An exposed stretch of β-strands poses a mixed chemical problem, because a binder must cover hydrophobic side chains while satisfying the charges and backbone groups between them. The site here, on the U6 snRNA-associated Sm-like protein LSm8 of Blastocystis hominis, was such a surface, and the binder was a 125-residue nanobody. Structures and effects alike were determined computationally, not by experiment.

Target sequence: MAEELGKMMNKKVVILTNDGRTFTGMLRGVDQVTNLILEDVEERIFSQTEPMRVEKYDVYLFRGDDTSLIGLYSEEKDGQVNWSEVRADPVGPITHYSCLFKQSILHY

Starting nanobody: QVQLVESGGGSVQAGGSLRLSCAASGSTSSINFMGWFRQAPGKEREGVAALFTRFDLKYYANSVKGRFTVSLDNAKNTVYLQMNSLKPEDTALYYCAATTSGAAKLLNVGSVDYWGQGTQVTVSA

A model of the two together, with the target as the first chain:
């Protein structure tokens, strides 16, 4: 786990939390219990009735025990999705997070 | 239940330096960010500098970059603001601030959970 996270340092990543929320941001720190600190963070908030919206944060601490997945962000894959047409549950199982990852996903 | 006590304010001529201190007490293990805001007369409170208490990550307002340095002494739960090359426009009441949330819009008043009472900094021409 720690070695793979080290390869993601200072790169844009995608995070899925245990409660199904999806975030992108720049990985700036990892501690010994795999808490993560990200900068320039965007939360993607889905709706069954409205287009996906983005909430922005300058910094976000992700607890290791609240994190389900982390992987490198893919601008290419992200750009292939028409997010204005996506409708999905706001929390819980996320069907579209895989469209943001570059290649490999770390499962917590 | 966090208490913040500032010190180190005072009067100085332009070009001078001051060092502000803020001692945190109470439930300090819950603090994720500490920092400094300031409010000049007739103006809104604005962010000056902040740091993340668990990592070496520091943030500055553009107006103070290169002149001010924020730092933390974890053993004393004390954050410092070293202010160099002071200008009359730096004159303000300086507040220590702490945020217990893990998520923040940095240098934003709305993200602050705890405030100190403030320490006056006056810079004369």
């Amino acid at each position: 786990m720690a070695e793979e996270l080290g390869k993601m340092m200072n790169k844009k990543v995608v995070i899925l939390t245990n409660d199904g929320r999806t975030f992108t941001g720049m990985l700036r720190g990892v501690d010994q219990v795999t808490n993560l600190i990200l900068e320039d963070v965007e939360e993607r908030i889905f709706s069954q009735t409205e287009p996906m919206r983005v909430e922005k944060y300058d910094v976000y601490l992700f607890r290791g025990d609240d994190t389900s997945l982390i992987g490198l962000y893919s601008e290419e894959k992200d750009g292939q999705v028409n997010w204005s047409e996506v409708r999905a549950d706001p929390v819980g199982p996320i069907t579209h997070y895989s469209c943001l990852f570059k290649q490999s996903i770390l499962h917590y | 239940q966090v208490q913040l006590v500032e010190s180190g304010g005072g009067s100085v001529q332009a070009g001078g330096s001051l060092r502000l201190s803020c001692a945190a007490s109470g439930s300090t293990s819950s603090i994720n960010f500490m920092g400094w805001f300031r409010q000049a007369p007739g103006k809104e409170r604005e962010g000056v500098a902040a740091l993340f208490t668990r990592f070496d990550l520091k943030y500055y307002a553009n107006s103070v970059k290169g002149r001010f340095t924020v730092s933390l002494d974890n053993a004393k739960n004390t954050v410092y603001l070293q202010m160099n090359s002071l200008k009359p426009e730096d004159t303000a009441l300086y507040y220590c601030a702490a945020t217990t949330s893990g998520a923040a819009k940095l240098l934003n008043v709305g993200s602050v959970d705890y405030w100190g009472q403030g320490t006056q900094v006056t810079v004369s021409a």

Residues are numbered sequentially along each chain, not by an antibody scheme. At the start, the nanobody's CDR3 loop formed backbone hydrogen bonds with target Asp58, Val59 and Leu61. CDR2 lay over target Ile37 and its neighbors, and CDR1 reached target Val59. All mutations were in the nanobody, and each trial was compared with the working design, the best found up to that point.

## Trial 1

Tyrosine 59 to serine, in CDR2, was paired with leucine 106 to proline, in CDR3. Tyr59 had hydrogen-bonded to target Glu39, while Leu106 had packed against target Asp58 and Val59 and bonded to Asp58 through its backbone. The pair was predicted to hurt binding and was dropped. No reliable complex emerged, possibly because proline lacks a backbone NH to donate.

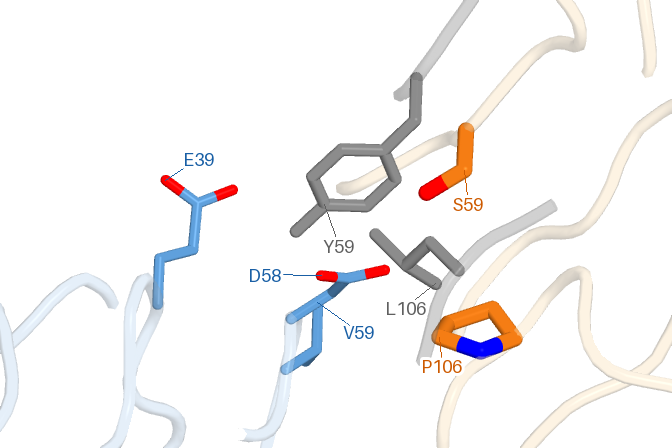
Leucine 106 to proline and tyrosine 59 to serine near target Glu39, Asp58 and Val59, with old side chains gray, new ones orange and target residues blue. The close-ups each come from a single predicted structure, whose polar contacts are dashed; a bond that most other predictions lack is treated as absent in the text.

## Trial 2

Tyrosine 59 to asparagine accompanied alanine 104 to leucine. Tyr59 had touched target Glu39, and Ala104 in CDR3 had made backbone bonds with target Asp58 and Val59. Binding was expected to persist about unchanged, so the working design stayed. Asn59 lost contact, while Leu104 kept the backbone bonds, suggesting that position 104 acted mainly through its main chain.

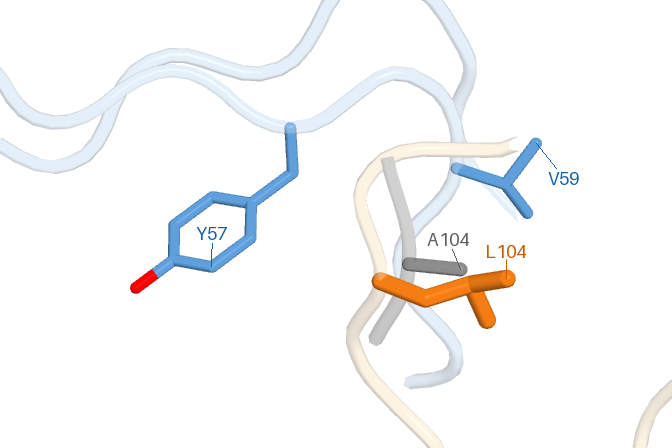
Alanine 104 to leucine beside target Tyr57 and Val59.

## Trial 3

Tyrosine 59 to lysine again replaced the partner of target Glu39, and glycine 102 to lysine altered a CDR3 residue backbone-bonded to target Leu61. The predicted outcome was essentially no change in affinity, and neither was kept. Lys59 formed a salt bridge with target Asp58. Lys102 retained its backbone bond and packed against target Tyr60, but approached target Arg21, where repulsion may have offset the gains.

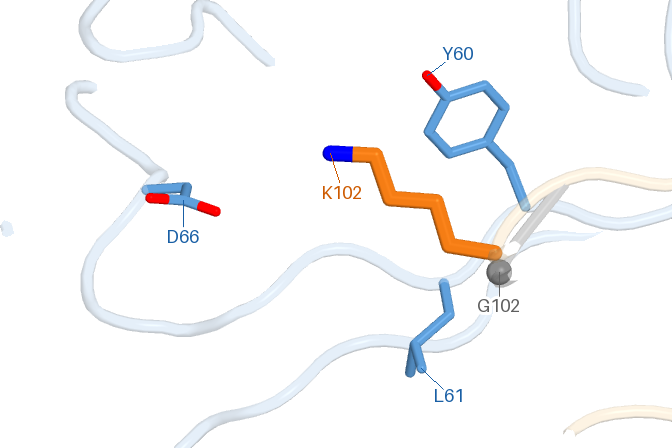
Glycine 102 to lysine with target Tyr60, Leu61 and Asp66.

## Trial 4

Glycine 102 to glutamine and leucine 106 to tyrosine changed the residues meeting target Leu61 and target Asp58 and Val59, respectively. The variant was modelled as a stronger binder and became the working design. Gln102 covered target Tyr60 and added a hydrogen bond to the Leu61 backbone, while Tyr106 kept leucine's contacts and bonded to target Glu39. Together these probably outweighed a lost salt bridge between nanobody Lys105 and target Glu55.

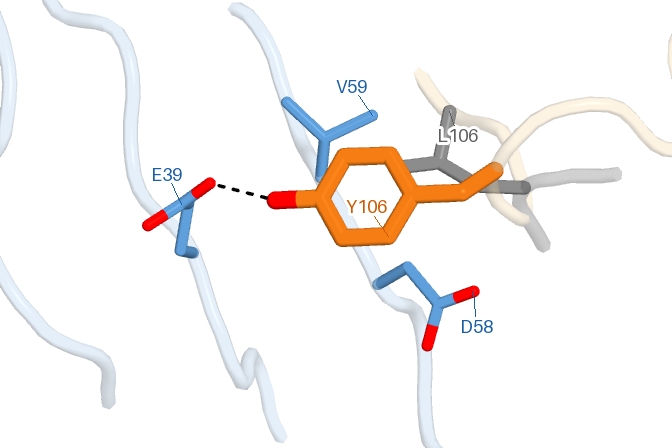
Leucine 106 to tyrosine with target Glu39, Asp58 and Val59.

## Trial 5

Phenylalanine 52 to tryptophan and arginine 54 to alanine both fell in CDR2. Phe52 had rested on target Ile37 and Val59, and Arg54 had grazed target Asp31, Asn35 and Leu61. The mutations hurt predicted binding and were discarded. Trp52 gained no partners, Ala54 made no lasting contact, and nanobody Asn32 left target Leu61. Poorer coverage of that leucine may have been the cost.

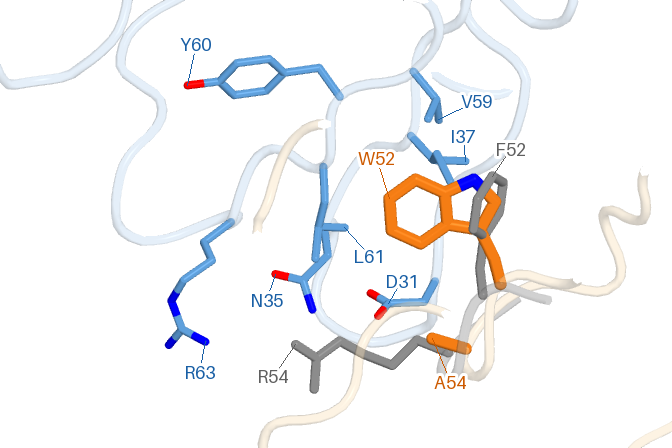
Phenylalanine 52 to tryptophan and arginine 54 to alanine near target Asp31, Asn35, Ile37, Val59 and Leu61.

## Trial 6

Glutamine 102 to glycine removed the side chain meeting target Tyr60 and Leu61, and lysine 105 to glycine removed one lying against target Asp58. Binding was expected to weaken greatly, and the variant was rejected. It had no dependable pose. Glycine had served at 102 originally, so a second one may have made CDR3 too flexible.

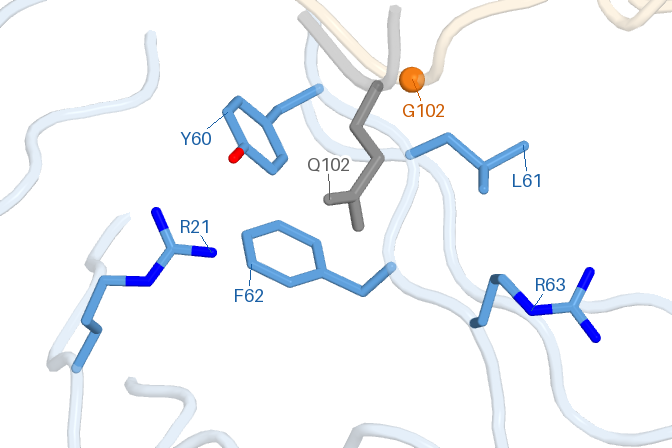
Glutamine 102 to glycine near target Arg21, Tyr60 and Leu61.

## Trial 7

Tyrosine 59 to asparagine, alanine 104 to lysine and lysine 105 to arginine were combined. The old residues had touched, in order, target Glu39, the backbone of Asp58 and Val59, and Asp58. The prediction was a loss of affinity, so none was kept. Lys104 preserved the backbone bonds, and Arg105 gained a salt bridge to target Glu55 and a bond to the target Lys56 backbone. However, Asn59 lost contact and nanobody Phe33 left target Ile37. Added charge pairing apparently did not ensure a better fit.

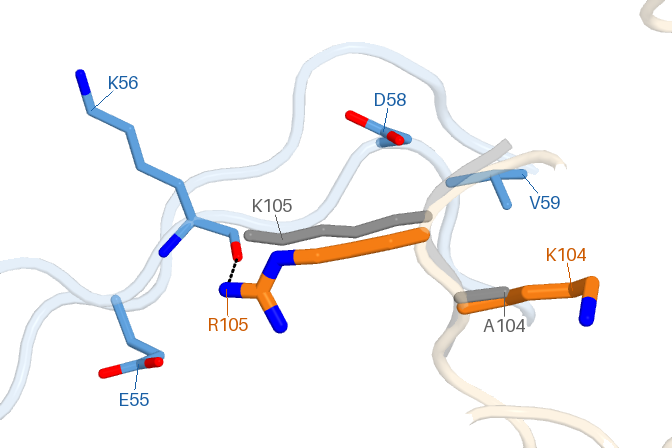
Alanine 104 to lysine and lysine 105 to arginine with target Glu55, Lys56, Asp58 and Val59.

## Trial 8

Phenylalanine 33 to threonine, in CDR1, joined tyrosine 59 to phenylalanine. Phe33 had covered target Ile37 and Val59, and Tyr59 had bonded to target Glu39. This was computed to be a weaker binder and was set aside. Thr33 made no stable contact, and Phe59, lacking the hydroxyl, only brushed Glu39. Since losing that bond had been tolerated in trial 2, the missing ring at 33 was the likelier cause.

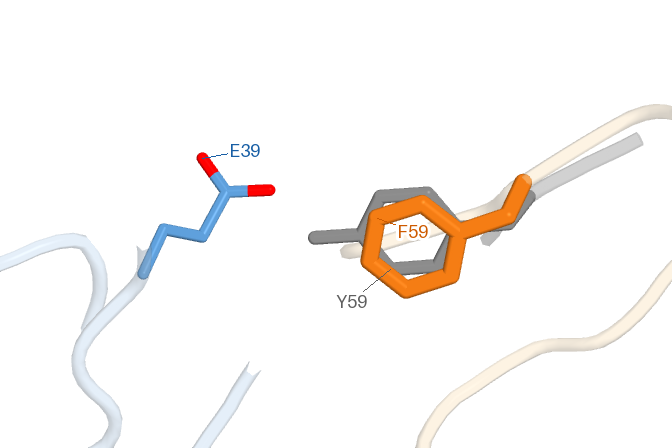
Tyrosine 59 to phenylalanine beside target Glu39.

## Trial 9

Alanine 103 to serine and lysine 105 to asparagine changed CDR3 residues lying against target Tyr57 and Tyr60 and target Asp58, respectively. The pair was predicted to help binding and entered the working design. Ser103 kept both tyrosine contacts, while Asn105 added a hydrogen bond to the Asp58 backbone, plausibly securing the loop along the strand.

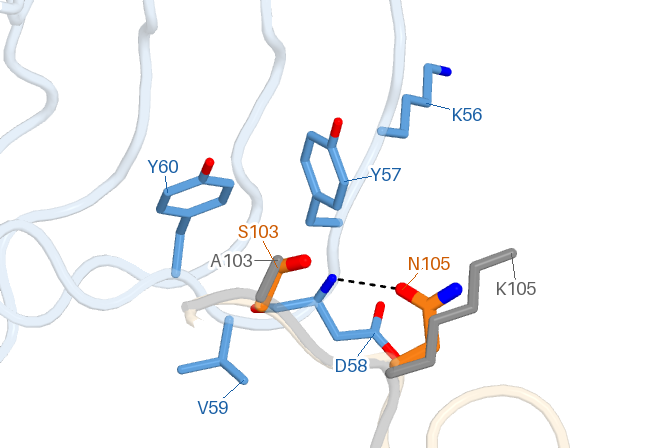
Alanine 103 to serine and lysine 105 to asparagine with target Tyr57, Asp58 and Tyr60.

## Trial 10

Phenylalanine 33 to leucine came with arginine 54 to methionine. Phe33 had packed against target Val59, and Arg54 had skimmed target Asp31 and Asn35. The expected binding weakened sharply, and both were dropped. Met54 reached target Leu61, but Leu33 lost contact and nanobody Phe55 left Asp31. Hydrophobicity alone seemed insufficient at 33, perhaps because the ring's reach was needed.

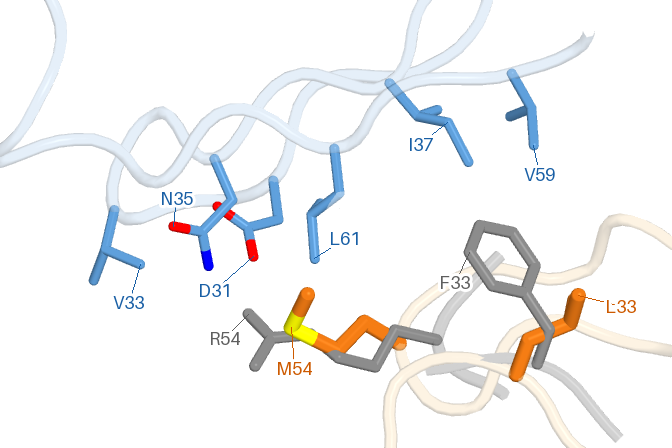
Arginine 54 to methionine and phenylalanine 33 to leucine near target Asp31, Asn35, Val59 and Leu61.

## Trial 11

Asparagine 105 to glycine and tyrosine 106 to phenylalanine altered residues hydrogen-bonded to the target Asp58 backbone and to target Glu39, respectively. The predicted outcome was a large loss of affinity, and the working design stood. Both bonds vanished, and Phe106 also left target Val59. As in trial 6, glycine at 105 may have loosened the loop.

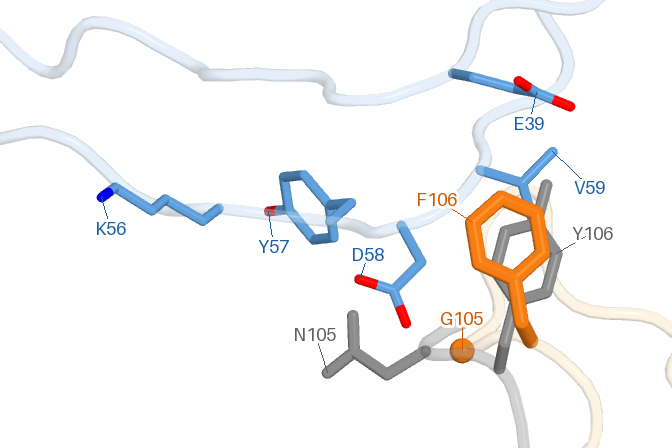
Tyrosine 106 to phenylalanine and asparagine 105 to glycine with target Glu39, Asp58 and Val59.

## Trial 12

Asparagine 32 to serine shortened a CDR1 residue touching target Leu61, and serine 103 to glutamate placed a charge against target Tyr57 and Tyr60. The variant was modelled as a much weaker binder and was discarded. Ser32 scarcely reached Leu61, while Glu103 kept both contacts. Stripping water from a carboxylate beside two rings may have been costly, though neither mutation was tested alone.

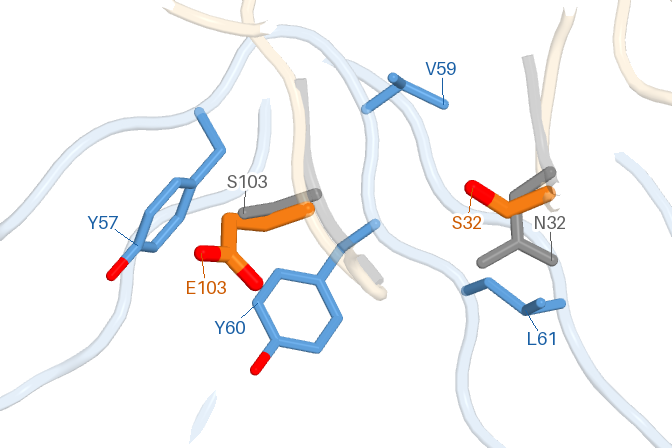
Serine 103 to glutamate and asparagine 32 to serine with target Tyr57, Tyr60 and Leu61.

## Trial 13

Glutamine 102 to glycine, serine 103 to alanine and tyrosine 106 to isoleucine were applied together. Gln102 had met target Tyr60 and Leu61, Ser103 target Tyr57 and Tyr60, and Tyr106 target Glu39, Asp58 and Val59. They hurt predicted binding and were not kept. The main-chain bonds and the packing at 103 survived, but Gly102 lost glutamine's side-chain contacts and Ile106 lost Glu39, which together probably explained the decline.

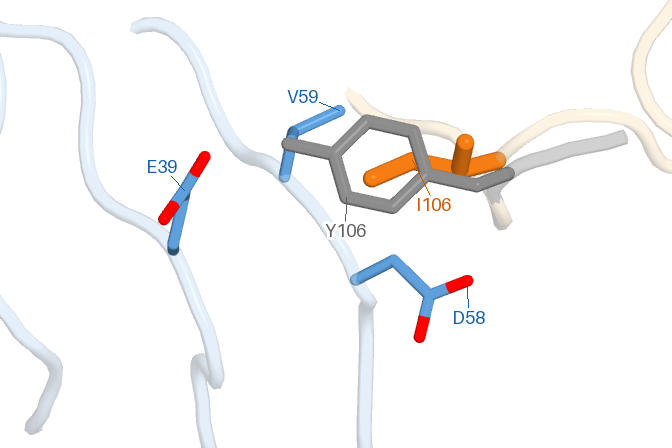
Tyrosine 106 to isoleucine with target Glu39, Asp58 and Val59.

## Trial 14

Phenylalanine 55 to tyrosine was combined with glutamine 102 to phenylalanine and asparagine 105 to leucine. Phe55 in CDR2 had covered target Gly29, Val30, Asp31, Ile37 and Leu61, while Gln102 and Asn105 had bonded to the target backbone. Binding was expected to weaken greatly, and the variant was rejected. No trustworthy complex was obtained. Losing two hydrogen-bonding amides or burying a new hydroxyl could each have contributed.

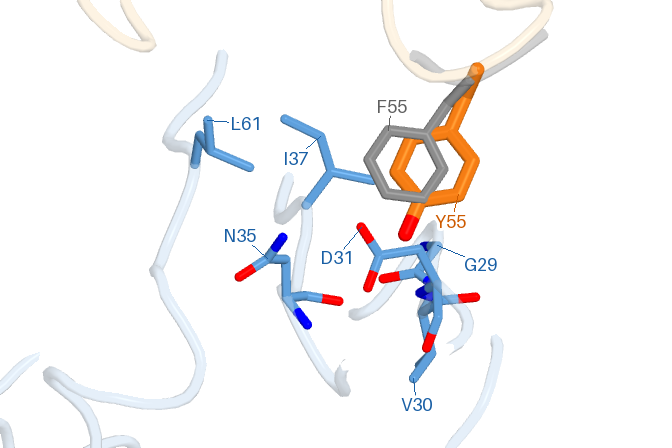
Phenylalanine 55 to tyrosine, laid onto the earlier design's pose, near target Gly29, Val30, Asp31, Ile37 and Leu61.

## Trial 15

Phenylalanine 52 to serine, tyrosine 59 to tryptophan and tyrosine 106 to leucine were made together. Phe52 had touched target Ile37, Tyr59 by now had no persistent contact, and Tyr106 had met target Glu39, Asp58 and Val59. The prediction was a gain of affinity, and all three were carried forward. Trp59 bonded to Glu39 and packed against Val59, Leu106 held Asp58 and Val59, and nanobody Phe33 gained target Leu61. Ser52 hardly touched Ile37. The indole apparently took over the Glu39 bond, perhaps helped by its smaller neighbors.

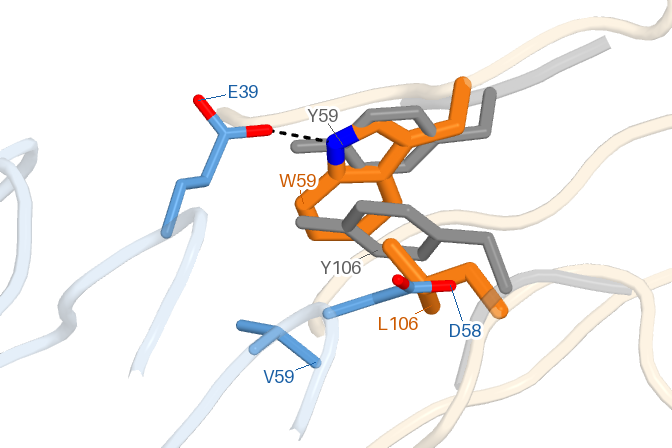
Tyrosine 106 to leucine and tyrosine 59 to tryptophan with target Glu39, Asp58 and Val59.

## Trial 16

Serine 52 to proline, arginine 54 to leucine and serine 103 to asparagine changed residues that had, in order, grazed target Ile37, packed against Leu61, and met Tyr57 and Tyr60. The variant was computed to be about equally effective and was not adopted. Pro52 packed against Ile37, and the other two kept their partners. That gain may have been cancelled as nanobody Phe33 left Leu61 and nanobody Leu57 left target Arg28.

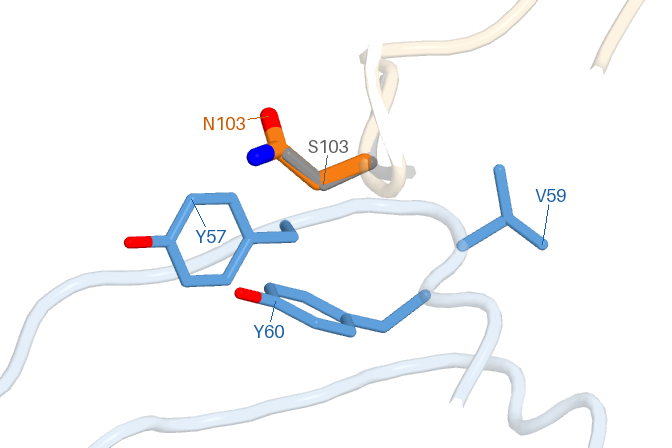
Serine 103 to asparagine with target Tyr57, Val59 and Tyr60.

## Trial 17

Serine 52 to asparagine, leucine 57 to glutamine and alanine 104 to proline were combined. Ser52 had brushed target Ile37, Leu57 in CDR2 had covered target Arg28 and Ile37, and Ala104 had paired with the target backbone. They severely hurt predicted binding and were dropped. The model found no reliable pose. Unlike leucine or lysine, proline at 104 could not donate a backbone hydrogen bond, and polar groups over Ile37 may have added a penalty.

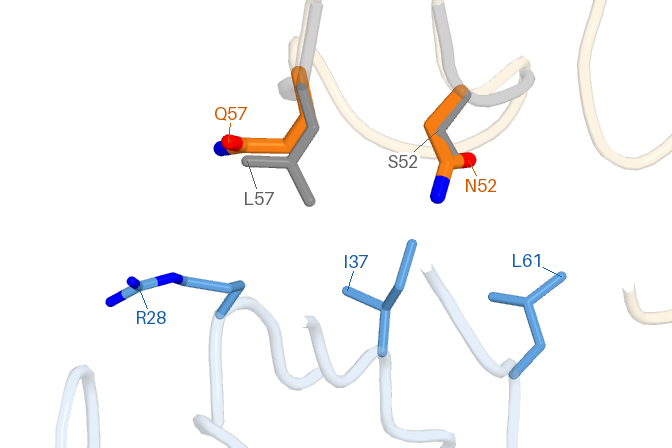
Leucine 57 to glutamine and serine 52 to asparagine, laid onto the earlier design's pose, near target Arg28, Ile37 and Leu61.

## Trial 18

Arginine 54 to lysine accompanied phenylalanine 55 to leucine. Arg54 had touched target Leu61, and Phe55 had spanned target Gly29 through Asp31, Leu36, Ile37 and Leu61. Binding was expected to weaken, so the working design remained. Lys54 kept its contact, but Leu55 lost Leu36 and Leu61, and nanobody Phe33 also left Leu61. Leucine was probably too small for this broad patch.

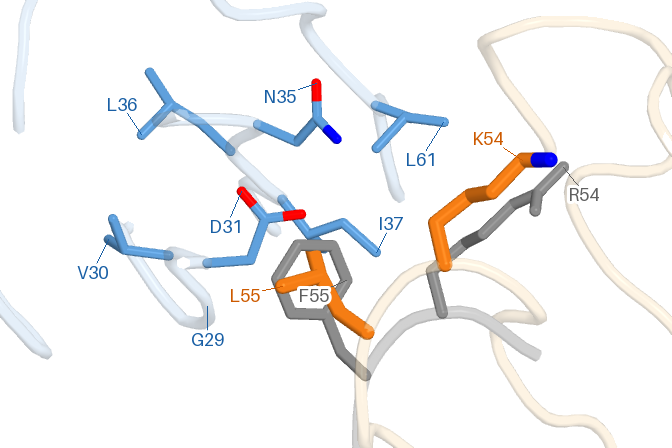
Phenylalanine 55 to leucine and arginine 54 to lysine near target Asp31, Leu36, Ile37 and Leu61.

## Trial 19

Phenylalanine 33 to isoleucine joined glutamine 102 to lysine. Phe33 had covered target Val59 and Leu61, and Gln102 had met target Tyr60 and Leu61. The predicted outcome was a large loss of affinity, and neither was kept. No dependable complex formed in the model. Lysine at 102 had been tolerated in trial 3, so suspicion fell more on position 33, although glutamine's extra bond may also have been missed.

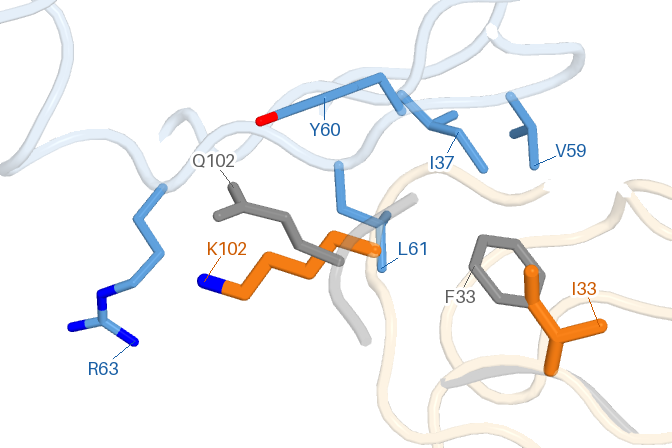
Glutamine 102 to lysine and phenylalanine 33 to isoleucine, laid onto the earlier design's pose, near target Val59, Tyr60 and Leu61.

## What the target favored

The best design was that of trial 15, predicted to bind far better than the start and with a confidently modelled interface. It carried Ser52, Trp59, Gln102, Ser103 and Asn105, with position 106 back at leucine.

Final nanobody: QVQLVESGGGSVQAGGSLRLSCAASGSTSSINFMGWFRQAPGKEREGVAALSTRFDLKWYANSVKGRFTVSLDNAKNTVYLQMNSLKPEDTALYYCAATTSQSANLLNVGSVDYWGQGTQVTVSA

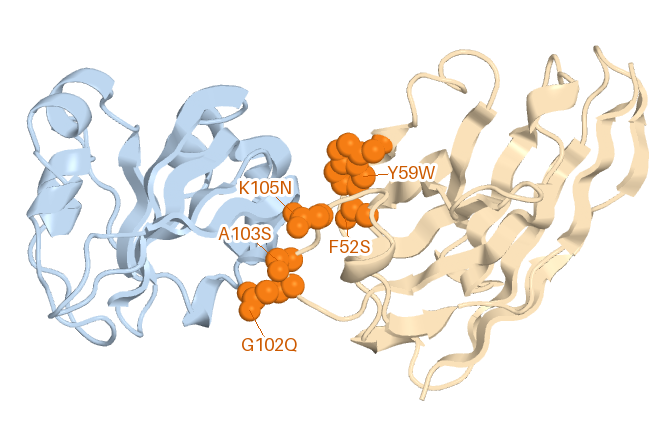
The whole final complex, with the target pale blue, the binder pale orange and side chains that differ from the start as orange spheres.

The predictions favored a CDR3 whose backbone paired with target Asp58, Val59 and Leu61 through positions 102, 104 and 106. Neutral amides at 102 and 105 added bonds to the target backbone, a small uncharged residue at 103 suited target Tyr57 and Tyr60, and leucine at 106 covered target Val59. Target Glu39 was best met by a hydrogen-bonding aromatic, either Tyr106 or, in the best design, Trp59 alongside a small residue at 52.

Over the hydrophobic patch of target Ile37, Val59 and Leu61, the predictions favored phenylalanines at 33 and 55, supported by Leu57 and Asn32. They disfavored variants with smaller residues at 33 or 55, proline at 104 or 106, glycine at 105 or glutamate at 103, and new salt bridges brought no net predicted gain. Because mutations always came in groups, these preferences were inferences from combinations.